# Side-chain replacements in a minibinder against ERCC-6-like 2

The target was the helicase ATP-binding domain of human DNA excision repair protein ERCC-6-like 2.

Target sequence: YGHYIHGGGCILGDDMGLGKTVQVISFLAAVLHKKGTREDIENNMPEFLLRSMKKEPLSSTAKKMFLIVAPLSVLYNWKDELDTWGYFRVTVLHGNRKDNELIRVKQRKCEIALTTYETLRLCLDELNSLEWSAVIVDEAHRIKNPKARVTEVMKALKCNVRIGLTGTILQNNMKELWCVMDWAVPG

Starting binder sequence: SEADEIVILILPQEGGRPQLLVLRKPIMRREMDETRRAAAEIDDDDEAGKQRLFLEFMRRLFEANADETRQLNRWLRPVVDARRNQ

Predicted starting complex, target first:
């Protein structure tokens, strides 16, 4: 049911972000201890990741919060998928309600803030003042021009752990992959 | 510190599930700088040379971060597999 070929897609066998989205949400579930076998997940988390996300070793008092940045065209697909898993507290920052939802994010009343590139640009100072355990960027290959304003905004966003999703097959889009990596290593 | 900063790329893969690649920023910076310097020494119209440099750059990145990539994928596999079986 979830496996069929789309015309124009670069991915065979796992299409339309189902695999990439599942990988990201599995990562979030593991870090947020959502799948029950908490002891196994905590004891086996890779040490490099613990260092990158660390505020305190094994602290249970600090709430982790994650930012997902995506184009508007896929924003609600992210929301729907997260809701299908059923146990994430998600806030969507988009449209006329964003001021109210931003208050919830500033109060840390969500685990995942889901936003667009444009909303991030408009609210960068407020979002960048918060501590994010990781920032997830969907369709990172859209960061095509190192001098474009969207690229500058994405570089200014501060976080030790950046997760980039691209639909670009390695061999076919060298320039786009280079630009994604240039975003990932600002300066 | 930059030594603790990482990038995780989720890349499409032919005939399989997406590949997770872990990249430590100091290694990324070093390899990108070396590749820029090498690219500056070939002709602007040498597209085959540019492609060779990029592929070698990617190979070196995969090799230098292979342990972290393996650890992350192994850690996530039970969660991913449990979701796929639903």
């Amino acid at each position: 049911y979830g496996h069929y070929i789309h015309g124009g897609g670069c991915i065979l066998g796992d299409d339309m972000g189902l695999g990439k989205t599942v990988q990201v949400i599995s990562f979030l579930a593991a870090v947020l201890h959502k799948k029950g076998t908490r002891e196994d997940i905590e004891n086996n988390m890779p040490e490099f990741l613990l260092r990158s996300m660390k505020k305190e070793p094994l602290s249970s008092t600090a709430k982790k919060m994650f930012l997902i940045v995506a184009p508007l065209s896929v924003l609600y697909n992210w929301k729907d998928e997260l809701d299908t898993w059923g146990y994430f507290r998600v806030t969507v920052l988009h449209g006329n309600r964003k001021d109210n939802e931003l208050i919830r994010v500033k109060q840390r009343k969500c685990e995942i803030a889901l936003t667009t590139y444009e909303t991030l640009r408009l609210c960068l100072d407020e979002l960048n003042s918060l501590e994010w355990s990781a920032v997830i960027v969907d369709e990172a290959h859209r960061i095509k021009n190192p001098k474009a304003r969207v690229t500058e905004v994405m570089k200014a966003l501060k976080c030790n752990v950046r997760i980039g999703l691209t639909g670009t097959i390695l061999q076919n889009n060298m320039k786009e992959l280079w630009c994604v990596m240039d975003w990932a290593v600002p300066g | 510190s930059e030594a603790d900063e990482i990038v995780i790329l989720i890349l499409p893969q032919e005939g399989g599930r997406p590949q997770l690649l872990v990249l430590r920023k100091p290694i990324m910076r070093r390899e990108m700088d070396e590749t820029r310097r090498a690219a500056a020494e070939i002709d602007d119209d040498d597209e085959a040379g540019k492609q060779r440099l990029f592929l070698e750059f990617m190979r070196r990145l995969f090799e230098a971060n292979a342990d972290e990539t393996r650890q992350l994928n192994r850690w996530l596999r039970p969660v991913v597999d449990a979701r796929r079986n639903q």

All structures and binding changes described here were computed rather than measured.

## L72F

L72F, when placed in the starting baseline, left predicted binding where it was. In the binder's second helix, Leu72 lay against target Phe27, and phenylalanine also reached Phe48 and Leu49. The wider hydrophobic contact brought no net benefit, and the replacement was not kept.

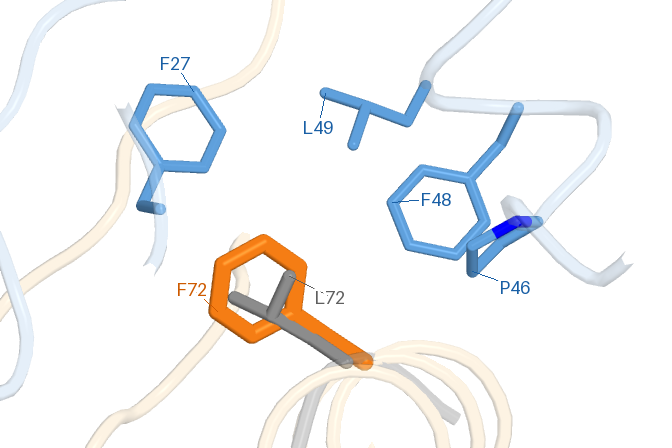
L72F beside target Phe27, Phe48 and Leu49, with the old side chain gray, the new one orange and target residues blue. Only one of the repeated predictions is pictured each time, with dashes for its possible hydrogen bonds; the text goes by what most predictions agree on, which may be fewer bonds.

## I8S

Set against the baseline, the I8S design was inferior in predicted binding. Both residues, in the binder's first strand, made backbone hydrogen bonds with target Arg162 and Gly164 and touched Ile163. Small, polar serine probably covered this hydrophobic surface less well, and Ile8 stayed.

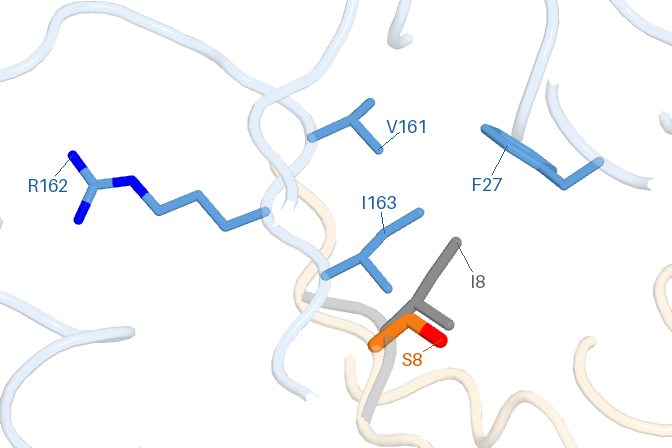
I8S beside target Val161, Arg162 and Ile163.

## E5D/Q51N/W75V/V80T

Relative to the baseline, E5D/Q51N/W75V/V80T gave a poorer predicted binder. Trp75, in the binder's second helix, had spanned target Phe27, Ala30, Val31, Ile41, Asn44, Met45, Pro46 and Leu49 and hydrogen-bonded to the Ile41 backbone. Valine reached only Asn44 and Met45. Binder Asp5 and Asn51 kept their predecessors' partners, while Thr80 added a hydrogen bond to target Ser26. Losing the indole ring was a plausible cause, though not isolated, and the set was dropped.

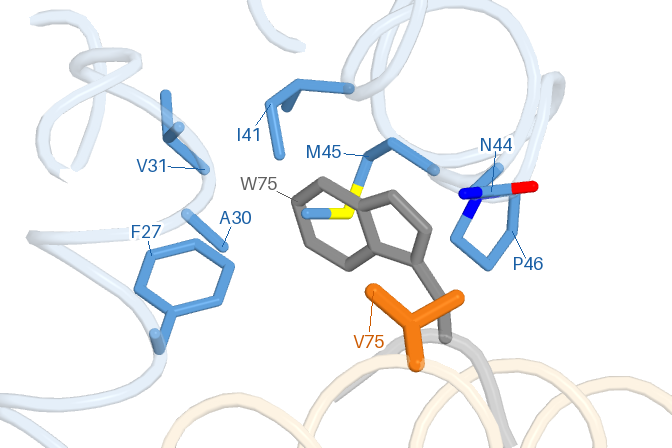
W75V beside target Phe27, Ile41, Asn44 and Met45.

## L11M

L11M raised predicted affinity slightly. Leu11, in the binder's first strand, had only grazed target Thr166 and Leu177, whereas methionine settled against both. Its longer, flexible side chain probably closed a small gap. This design became the baseline.

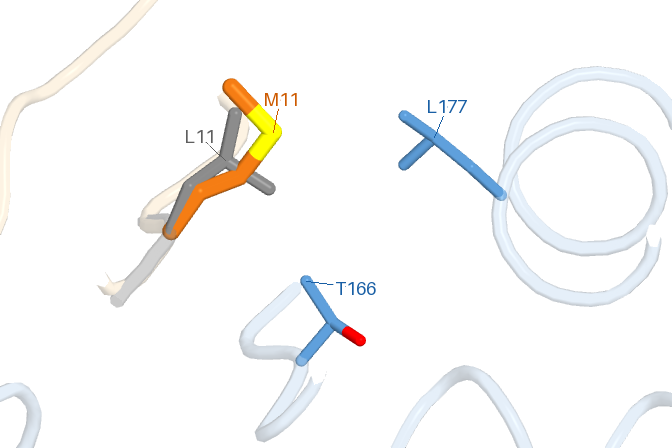
L11M beside target Thr166 and Leu177.

## L9Q

Following L9Q, the binder was expected to bind far less tightly. Its first-strand Leu9 had rested on target Gly164 and Met181. Glutamine made only glancing contacts, and binder Ile10 lost its backbone hydrogen bond with target Thr166. A polar amide appeared ill suited to these largely nonpolar surroundings, and leucine was retained.

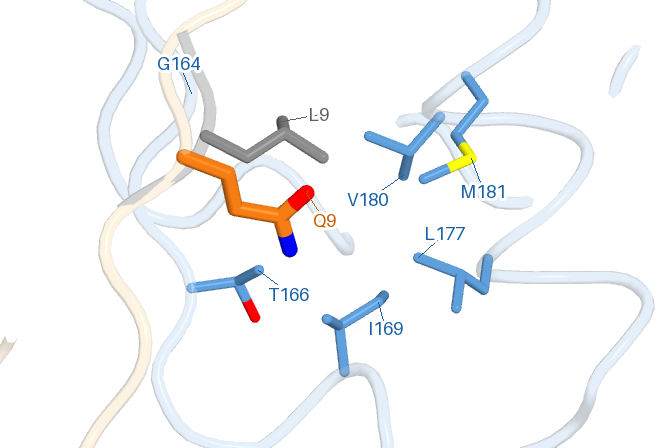
L9Q beside target Gly164, Thr166, Leu177 and Met181.

## E5D/F57L/A64E/L72F

Introduced into the baseline, E5D/F57L/A64E/L72F shifted predicted binding favorably. Asp5, in the binder's opening loop, added a salt bridge with target Lys55. In the second helix, Phe72 engaged target Phe27 and Leu49 where leucine had made only marginal contact. Binder Leu57 still met target Trp178 and Met181, and binder position 64 remained without a steady partner. All four were carried forward, but none could be credited individually, and L72F alone had earlier been neutral.

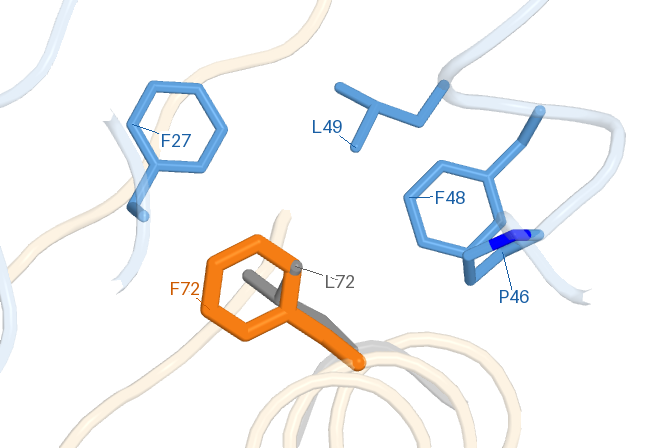
L72F beside target Phe27, Pro46, Phe48 and Leu49.

## R29F

Compared with the baseline, the R29F design showed inferior computed binding. Arg29, in the binder's first helix, had touched target Val185 and hydrogen-bonded to the Pro186 backbone. Phenylalanine preserved only the Val185 contact, suggesting that this site rewarded a side chain capable of polar interactions. Arginine stayed.

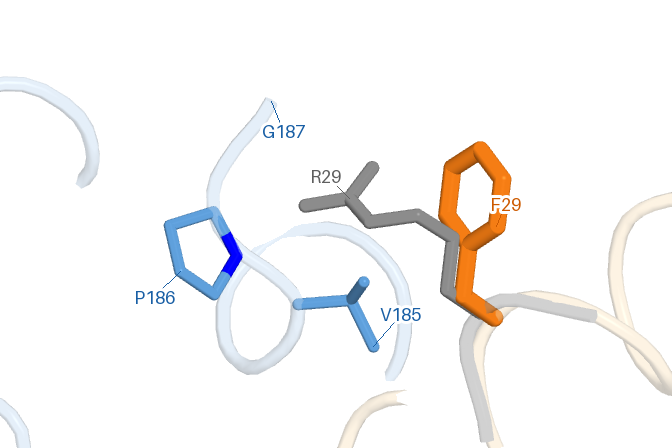
R29F beside target Val185, Pro186 and Gly187.

## Q13R/L20I/L23S/V79I

Q13R/L20I/L23S/V79I made a better predicted binder than the baseline. In the binder's second helix, Val79 had contacted target Ser26 and Ile41, whereas isoleucine met Ser26, Ala30 and Trp85. Ile20, in the binder's second strand, firmed up a faint contact with target Gln23. Binder Arg13 merely brushed target Ile169, and binder position 23 still lacked a stable partner. Elsewhere, binder Arg29 exchanged its bond to target Pro186 for a salt bridge with Asp182. Closer packing by the isoleucines may have helped, although neither was tested alone. The whole set entered the baseline.

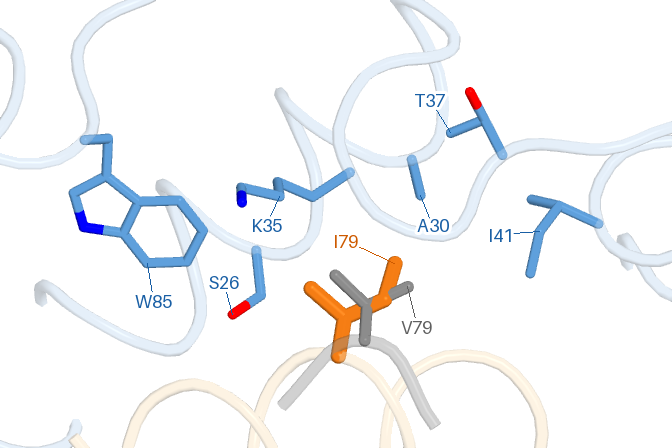
V79I beside target Ser26, Ala30, Ile41 and Trp85.

## R36L/M58Y/W75Q/V80H

R36L/M58Y/W75Q/V80H lowered predicted affinity sharply. In the binder's second helix, Gln75 still hydrogen-bonded to the target backbone but lost tryptophan's contacts with target Phe27, Ala30, Val31, Pro46 and Leu49. Binder Tyr58 kept target Leu170 but lost Leu177 and Met181, while binder His80 gained a hydrogen bond to target Ser26. In the first helix, Leu36 gave up a salt bridge with target Asp182. Reduced hydrophobic packing probably outweighed the new polar contacts, though the individual effects were unresolved. The design was set aside.

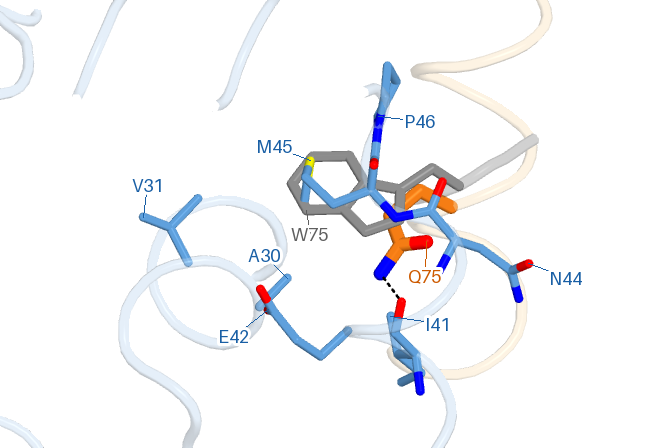
W75Q beside target Ala30, Val31, Ile41 and Met45.

## D5T/R24P/Q71E/R83F

After D5T/R24P/Q71E/R83F, the binder was predicted to bind about as tightly as the baseline. Its second-helix Arg83 had touched target Val22 and Trp85, whereas phenylalanine spread over Ser26, Ala29, Lys35, Trp85 and Tyr87. R24P removed a second-strand positive charge near target Arg51. However, binder Thr5 lost the salt bridge with target Lys55, and binder Glu71 lost contact with target Phe48. Gains and losses may have cancelled, and the baseline stood.

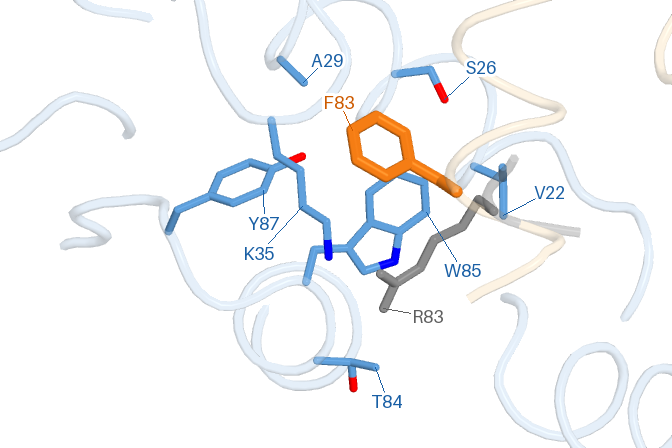
R83F beside target Ser26, Ala29, Trp85 and Tyr87.

## S1N/A3E/M11F/A38R

Placed in the baseline, S1N/A3E/M11F/A38R left modelled binding essentially unmoved. Binder Phe11 kept target Thr166 but lost Leu177, and the terminal Asn1 lacked serine's backbone hydrogen bond to target Lys55. Binder positions 3 and 38 made no lasting contact before or after. These losses carried no evident net cost, but nothing was adopted.

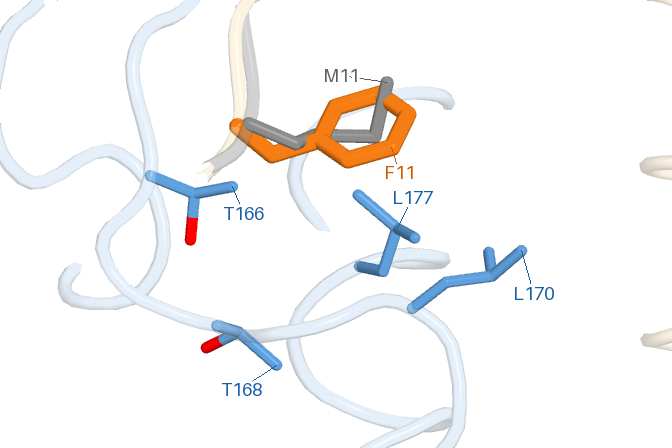
M11F beside target Thr166 and Leu177.

## R36L

The R36L design proved indistinguishable from the baseline in predicted binding. Leucine, in the binder's first helix, maintained arginine's contact with target Trp178 without its salt bridge to Asp182. That bridge therefore seemed dispensable, pointing to M58Y, W75Q, V80H or a combined effect as the source of the earlier steep decline. Binder Arg36 was retained.

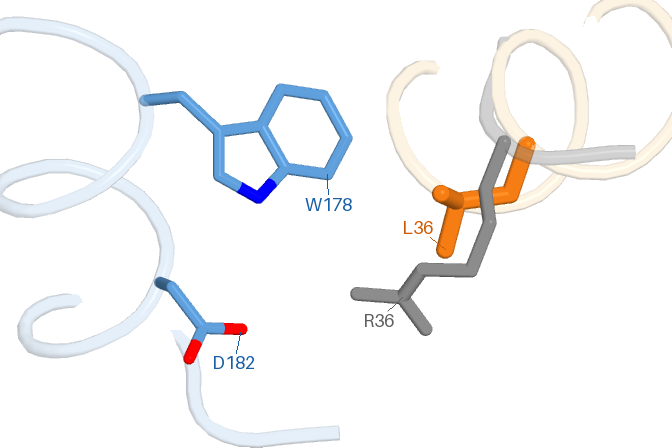
R36L beside target Trp178 and Asp182.

## R13I

Relative to the baseline, R13I produced an equivalent predicted binder. Arg13, in the loop after the binder's first strand, had only skimmed target Ile169, and isoleucine found no steady partner. The position appeared peripheral, and arginine remained.

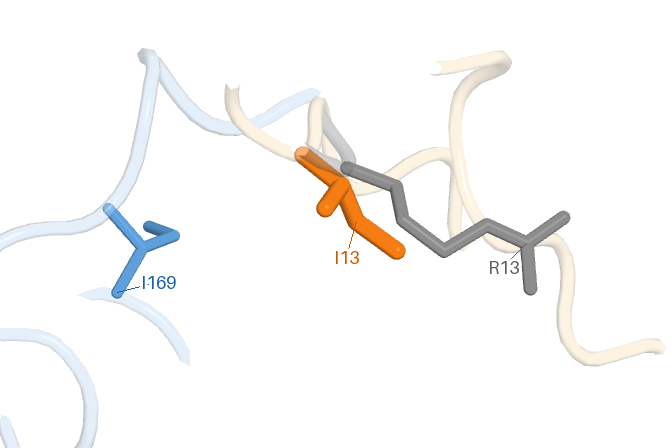
R13I near target Ile169.

## I8Q

I8Q greatly reduced predicted affinity. Glutamine preserved the first strand's backbone bonds with target Arg162 and Gly164 and its contact with Ile163, so these contacts did not explain the decline. As with serine, placing a polar group against a hydrophobic surface was the likely cost. The replacement was discarded.

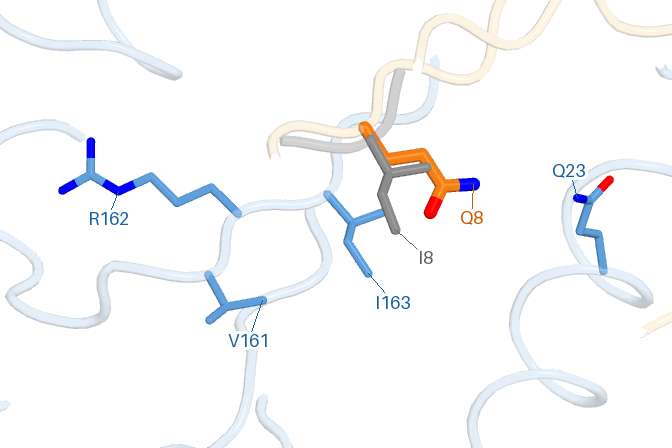
I8Q beside target Gln23, Arg162 and Ile163.

## The final design and the target's preferences

The best design overall was E5D/L11M/Q13R/L20I/L23S/F57L/A64E/L72F/V79I. Its predicted binding was far better than that of the start, and its interface was modelled with confidence.

Final binder sequence: SEADDIVILIMPREGGRPQILVSRKPIMRREMDETRRAAAEIDDDDEAGKQRLFLELMRRLFEENADETRQFNRWLRPIVDARRNQ

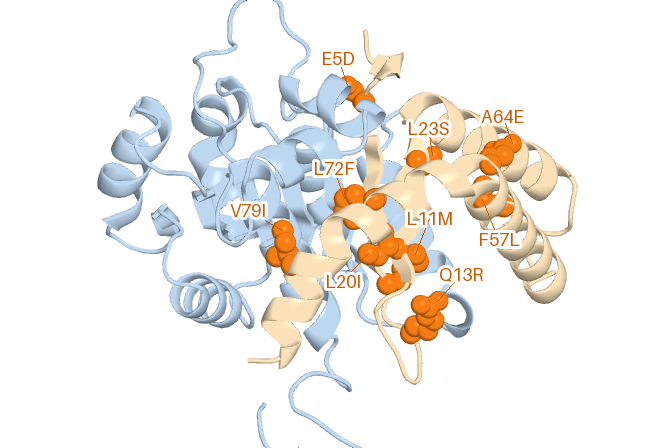
The final complex, with the target pale blue, the binder pale orange and side chains that differ from the start as orange spheres.

The predictions favored a binder strand paired with the target backbone from Asn160 to Thr166, bearing hydrophobic Ile8 and Leu9 and, by a slight margin, methionine over leucine at position 11. They preferred arginine to phenylalanine at binder position 29, near target Asp182 and Val185. Combined replacements gave less direct support for binder Trp75 across the hydrophobic patch around target Phe27, binder Met58 against target Leu177 and Met181, and isoleucines at binder positions 20 and 79.

Binder positions 13 and 36 tolerated aliphatic replacements. The changes to avoid, according to the predictions, were polar residues at binder positions 8 and 9 and, probably, smaller or more polar substitutes for Trp75.